# A nanobody against a bacterial carrier domain

A glutamate projects from a helix of the target, a bacterial carrier domain-containing protein, with leucines, a valine and histidines nearby. Variants of a nanobody directed at this site were compared one by one with the working design, the best up to that point. Every structure and outcome described here was computed, and none was measured.

Target sequence: MTRSEQLKALRADVDALVHADEATVLAALPQWDSLAILLVVSHFEHVHEIEITGAQVRACRTVGDILNLIHSLS

Starting nanobody: QVQLVESGGGLVQPGGSLRLSCAASRSLEGALRYGWYRQAPGKERESVASHVLLFPPKYADSVKGRFTISRDNAKNTVYLQMNSLKPEDTAVYYCTTRYVEEYGKSWGQGTQVTVSS

Here is the predicted structure of the unmutated complex.
């Protein structure tokens, strides 16, 4: 799965990220809340078969940091 | 750590039905995955049914069309409806959950299901 495909798949499952790119700062997003974080974790579990936690997602600053979590375990 | 308590197991004849319940000690609102595993004597534990939020439930091929997973958030309970039971469904059934803030699954102690004439 390419980086571009990974971003597309993430945006499809997580409404808060629908207009985001890799450089987008998460804290600046109006819908970046606990539901958004839950959806990111669910996306990783279902799509990538990778167990991450809400804490790992909250530690990310940008959308690109979220995508980097795919490679840290794959 | 969440505590999970399964109930509803027992002895049932082939073709019968049972509904298993799994009471969680915490709200299921933070659970991104919940499911049921089973282990028969001399066999490895296998996934029977699971549900990840946003996605359709997933079932083992051996139980598709016969078993249904569900939950009731108001009661903090996960269910497994088992219809058309067969002797090969005989096993200890375990409830599992995974919460968004926790690595790994939590497990109950299990409930015995025996399908026998």
């Amino acid at each position: 799965m390419t980086r571009s495909e990974q971003l597309k798949a993430l945006r499809a499952d997580v409404d808060a990220l629908v207009h985001a790119d890799e450089a987008t700062v998460l804290a600046a997003l109006p819908q970046w809340d606990s539901l958004a974080i839950l959806l990111v974790v669910s996306h990783f579990e279902h799509v990538h078969e990778i167990e991450i936690t809400g804490a790992q997602v909250r530690a990310c600053r940008t959308v690109g940091d979220i995508l980097n979590l795919i490679h840290s375990l794959s | 750590q969440v505590q999970l308590v399964e109930s509803g197991g027992g002895l049932v004849q082939p073709g019968g039905s049972l509904r298993l319940s799994c009471a969680a000690s915490r709200s299921l609102e933070g659970a991104l995955r919940y499911g049921w595993y089973r282990q028969a004597p001399g066999k490895e534990r296998e996934s029977v049914a699971s549900h990840v939020l946003l996605f359709p439930p997933k079932y083992a091929d051996s139980v598709k069309g016969r078993f249904t997973i569900s939950r009731d958030n108001a009661k903090n309970t996960v269910y497994l409806q088992m219809n058309s039971l067969k002797p090969e469904d005989t096993a200890v059934y375990y409830c599992t959950t995974r919460y968004v803030e926790e690595y790994g699954k939590s497990w109950g102690q299990g409930t015995q299901v025996t399908v026998s004439s």

Residues are numbered sequentially along each chain, not by an antibody scheme. At the start, the nanobody's CDR1 reached that glutamate, target Glu45. CDR2 lay along the same helix, and CDR3 followed the target from Glu51 to Arg58.

## The rim and the region around target Glu45

With binder Glu102 swapped to Leu in CDR3, the variant ranked worse. The glutamate had only grazed target Thr53, and the leucine variant could not be placed reliably, so contacts offered no explanation.

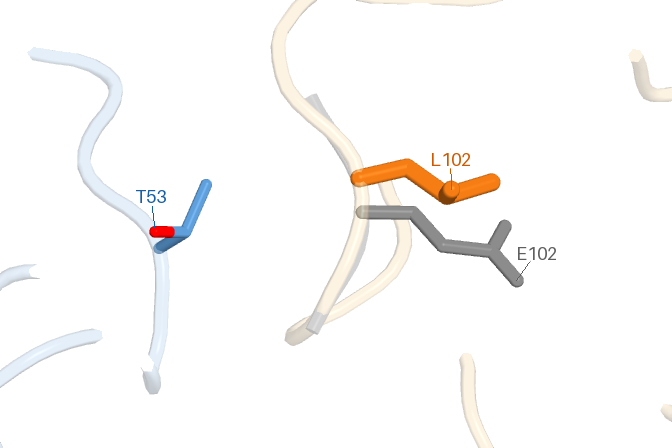
Binder Glu102 to Leu near target Thr53, with the old side chain gray, the new one orange and target residues blue. Dashes in these pictures mark polar contacts in a single prediction; the discussion ignores those that don't recur across predictions.

Swapping binder Leu54 to Asn and Glu102 to Val left the ranking essentially unchanged. Asparagine in CDR2 rested against target Leu39 as leucine had, and valine kept the faint touch on target Thr53. Neither swap was kept.

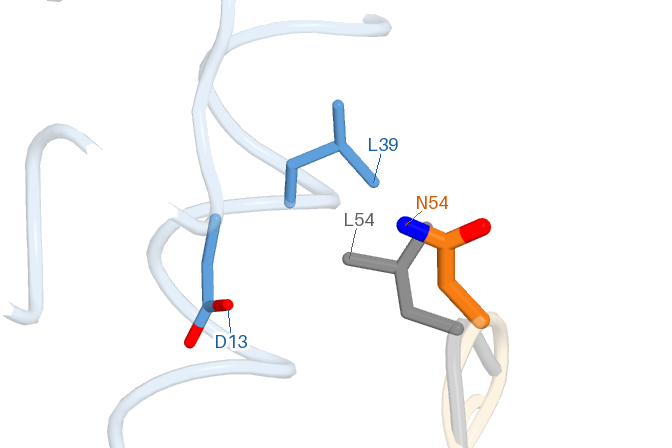
Binder Leu54 to Asn beside target Asp13 and Leu39.

The variant with binder Arg33 to Ser and Leu53 to Val was predicted to bind much more tightly, and it became the working design. In CDR1, a hydrogen bond from serine replaced the arginine's packing and salt bridge with target Glu45. In CDR2, Val53 gave up the contact with target Leu38, which binder Leu54 took over. Binder Lys58 gained a salt bridge to target Glu49, while binder Leu32 lost target Glu45 and binder Gly104 lost its backbone hydrogen bond to target Glu51. Smaller side chains may have let the loops settle better, but neither swap could be credited alone.

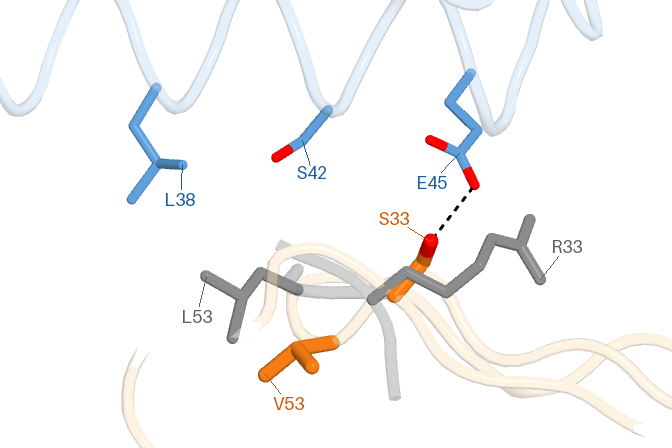
Binder Arg33 to Ser and Leu53 to Val, with target Leu38, Ser42 and Glu45.

Binder Pro56 to Arg, together with Lys105 to Arg, came out behind in the prediction. CDR2 position 56 only brushed target His46 with either side chain. In CDR3, Arg105 kept the lysine's packing and salt bridge with target Glu51 and also paired with target Glu45, so the contacts did not account for the decline.

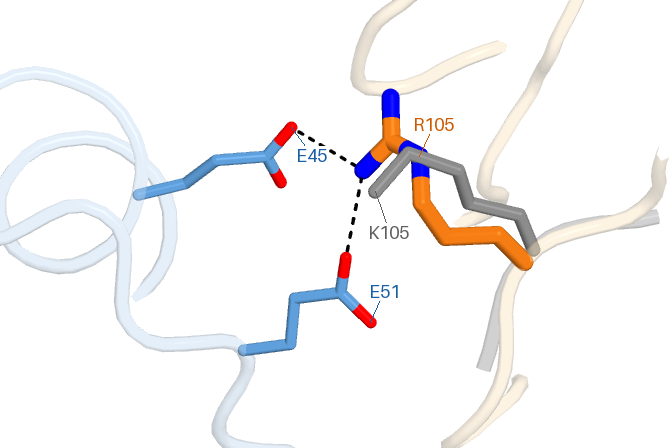
Binder Lys105 to Arg with target Glu45 and Glu51.

## The helix face at target Ser42 and His46

When binder Val52 in CDR2 was swapped to Asp, the modelled interface deteriorated sharply. Valine had nestled against target Ser42, Glu45 and His46, whereas aspartate held only His46, through packing and a hydrogen bond. Binder Ser33 lost its bond to target Glu45, and binder Leu54 shifted from target Leu38 toward Asp13 and Ser42. A negative charge so close to target Glu45 was probably unfavorable.

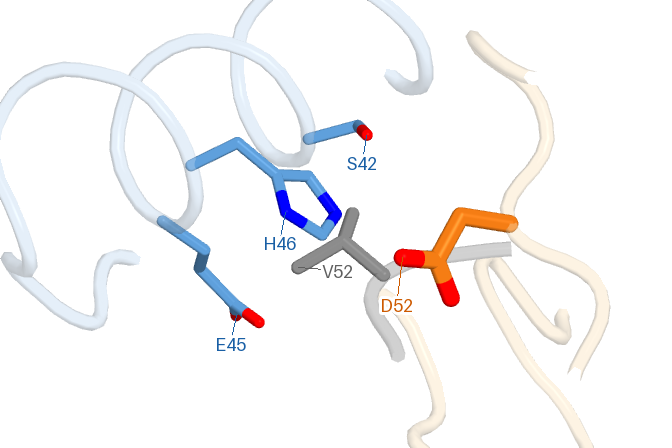
Binder Val52 to Asp with target Ser42, Glu45 and His46.

Binder Phe55 to Tyr made no real difference to the ranking and was not kept. Both rings lay against target Asp13, Ser42, His43 and His46. The hydroxyl added a hydrogen bond to target Asp13, while binder Leu54 lost target Leu38.

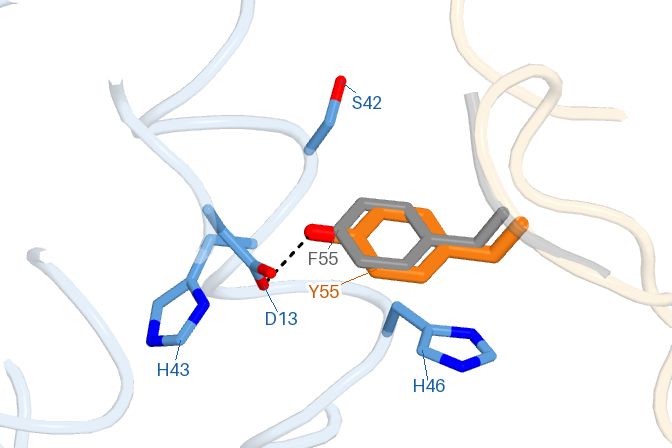
Binder Phe55 to Tyr among target Asp13, Ser42, His43 and His46.

With binder Val52 swapped to Ile, the variant was predicted to bind far more weakly. Isoleucine touched the same target residues as valine, and binder Gly104 regained its bond to target Glu51. The contacts did not explain the loss, though the space may have been too tight for an extra carbon.

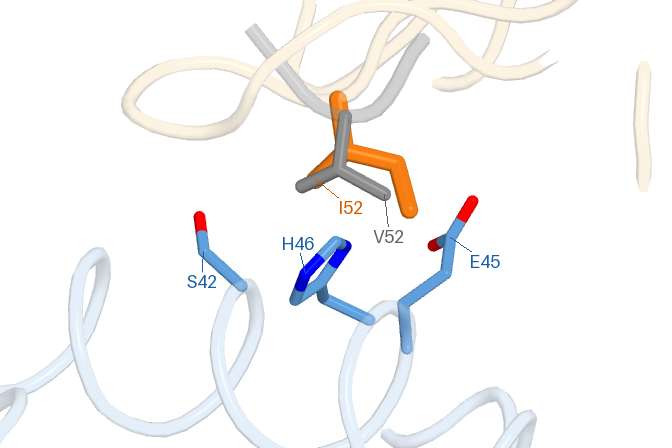
Binder Val52 to Ile with target Ser42, Glu45 and His46.

The pair of binder Ser33 to Ile and Lys58 to Gln ranked far worse. Serine had hydrogen-bonded to target Glu45. The CDR2 lysine had lain against target His46, bonded to its backbone and paired with target Glu49. The variant gave no dependable pose, and the two effects could not be separated.

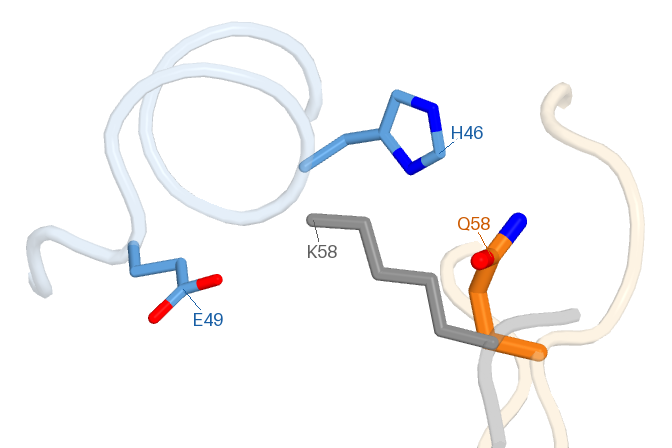
Binder Lys58 to Gln near target His46 and Glu49.

## The CDR3 contacts and target Val41

Swapping binder Tyr103 to Pro in CDR3 improved the modelled interface, and the swap was carried forward. Both residues leaned on target Thr53, so no new contact explained the gain. Proline restricts the backbone and may have steadied the loop.

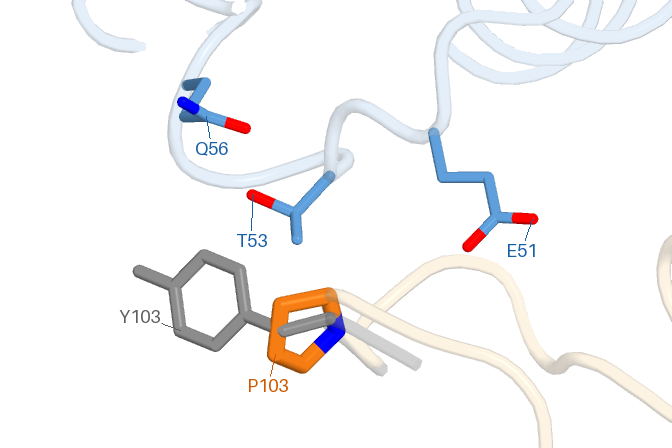
Binder Tyr103 to Pro with target Glu51, Thr53 and Gln56.

Binder Leu32 to Ser came out far behind in the prediction. The CDR1 leucine had covered target Val41 and Ser42, and serine traded that packing for a hydrogen bond to target Glu45. Binder Leu54 also lost target Leu38, and binder Lys58 let go of target His46. The new bond apparently could not replace the nonpolar cover.

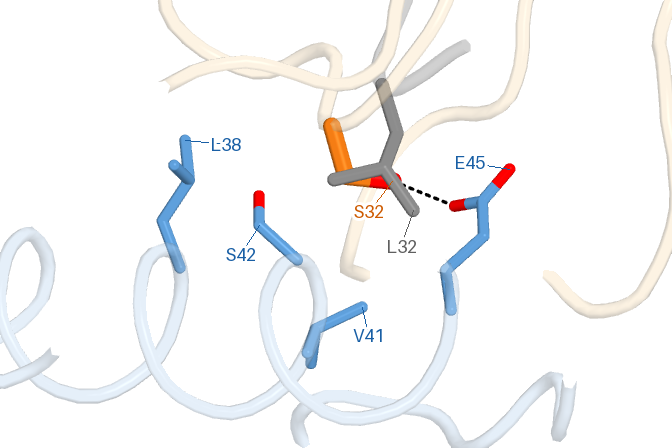
Binder Leu32 to Ser with target Leu38, Val41, Ser42 and Glu45.

Binder Glu101 to Val was predicted to bind more weakly. The CDR3 glutamate had rested on target Gly54, hydrogen-bonded to the backbone of target Ala55 and formed a salt bridge with target Arg58. Valine made no lasting contact. The backbone bond between binder Val100 and target Gly54 also disappeared, as did packing by binder Leu32 and Pro103, suggesting that the glutamate anchored the loop.

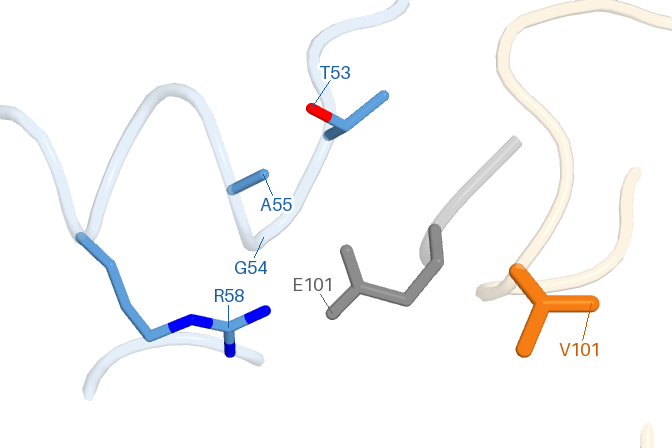
Binder Glu101 to Val with target Thr53, Gly54, Ala55 and Arg58.

## Target Asp13, Glu45 and the histidines

A variant combining binder Glu29 to Phe with Phe55 to Tyr ranked worse. Neither residue at CDR1 position 29 made steady contact with the target. Tyrosine again bonded to target Asp13 but now missed His43, and binder Leu54 lost target Leu38. The tyrosine's earlier neutrality cast suspicion on Phe29, although the working design had since changed.

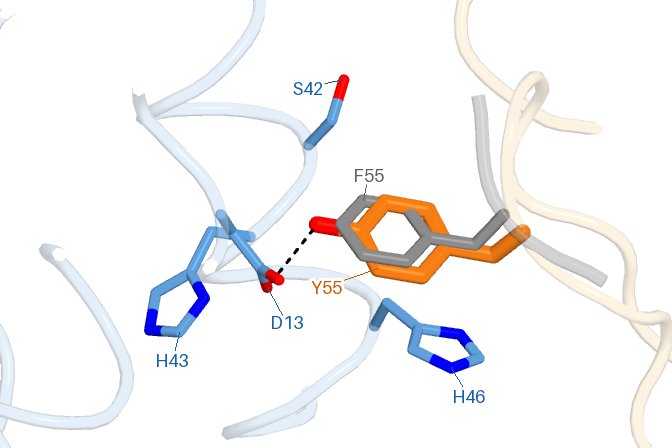
Binder Phe55 to Tyr with target Asp13, Ser42, His43 and His46.

With binder Phe55 to Arg and Glu101 to His, the modelled interface deteriorated greatly. Arginine formed a salt bridge with target Asp13 and a hydrogen bond with Ser42, but lost the ring's contact with His43. Histidine only skimmed target Thr53 and Arg58, forfeiting the glutamate's bonds. Either swap could have contributed.

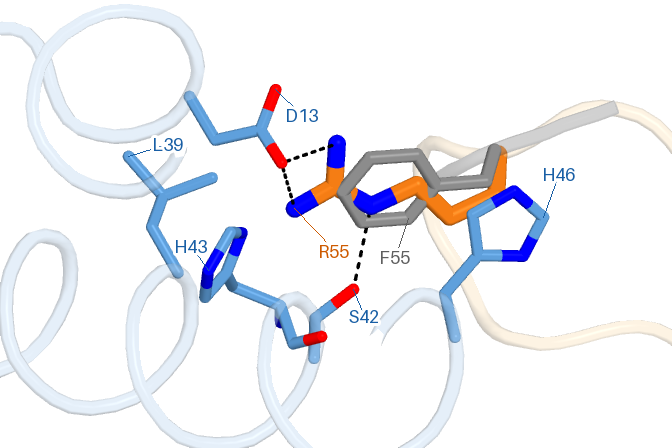
Binder Phe55 to Arg with target Asp13, Leu39, Ser42, His43 and His46.

Binder Ser33 to Val ranked far worse. Lacking a hydroxyl, valine could not hydrogen-bond to target Glu45 and scarcely reached it, and binder Leu54 slipped off target Leu38. Together with the arginine and isoleucine variants, this suggested a preference for a small polar residue.

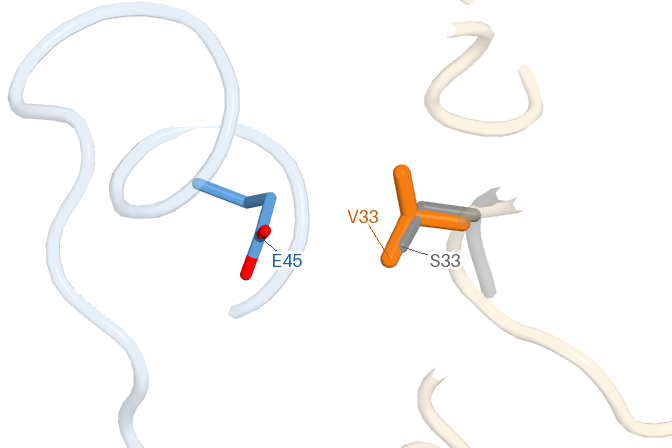
Binder Ser33 to Val beside target Glu45.

Binder Val52 to Asp, now alongside Pro103, was again predicted to bind much more weakly. Aspartate hydrogen-bonded to target Ser42 as well as His46, but packed only against the histidine. As before, binder Ser33 lost target Glu45 and binder Phe55 lost target Asp13.

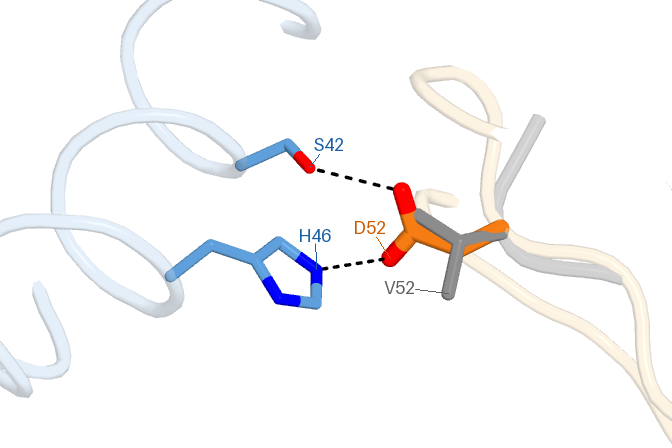
Binder Val52 to Asp with target Ser42 and His46, the old binder overlaid on the new pose.

## The target's Leu38 patch and Glu51

The variant with binder Leu54 to Phe and Val100 to Ile came out ahead in the prediction and became the working design. Phenylalanine covered target Leu38 and Leu39, as leucine had. In CDR3, isoleucine kept the valine's contacts with target Leu38 and Val41 and its backbone bond to Gly54, and now also pressed against that glycine. The larger side chains probably filled this nonpolar patch better, though their separate shares were unknown.

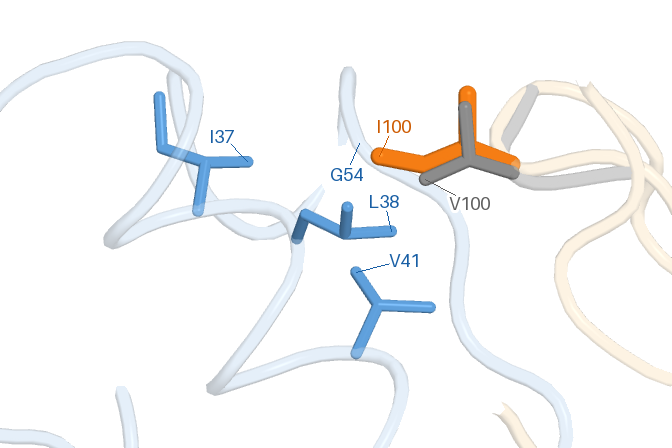
Binder Val100 to Ile with target Ile37, Leu38, Val41 and Gly54.

Binder Lys105 to Arg, this time alone, ranked worse. Arginine kept the salt bridge to target Glu51, packed against it and again paired with target Glu45, while binder Pro103 lost target Thr53. The bulkier group may have disturbed CDR3.

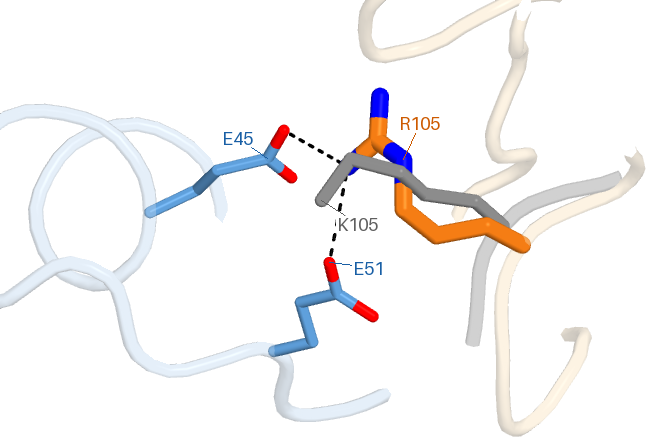
Binder Lys105 to Arg near target Glu45 and Glu51.

## What the target wants from a binder

The best design carried Arg33 to Ser, Leu53 to Val, Leu54 to Phe, Val100 to Ile and Tyr103 to Pro. It ranked far better than the start, with a confidently predicted interface.

Final nanobody: QVQLVESGGGLVQPGGSLRLSCAASRSLEGALSYGWYRQAPGKERESVASHVVFFPPKYADSVKGRFTISRDNAKNTVYLQMNSLKPEDTAVYYCTTRYIEEPGKSWGQGTQVTVSS

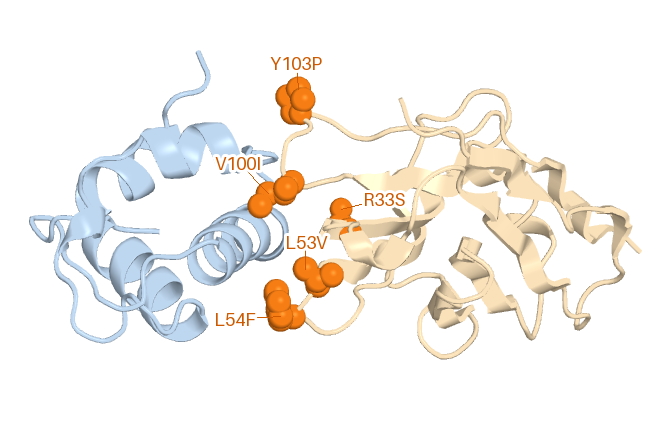
The final complex, with the target pale blue, the binder pale orange and side chains that differ from the start as orange spheres.

The predictions favored nonpolar cover over target Leu38, Leu39 and Val41, supplied by binder Leu32, Phe54 and Ile100. Along the same helix, they favored the compact valine at binder position 52 and an aromatic ring at 55. Target Glu45 was best met by a small hydrogen-bond donor, binder Ser33, with the untested binder Arg98 providing a salt bridge. Binder Lys58 held target His46. In CDR3, the predictions favored Glu101 opposite target Arg58, Pro103 against target Thr53 and Lys105 opposite target Glu51.

On the binder, they argued against added charge or bulk at 52, branched nonpolar residues at 33, serine at 32, loss of the acid at 101 and arginine at 105. An extra hydrogen bond or salt bridge was not, by itself, a sign of tighter predicted binding.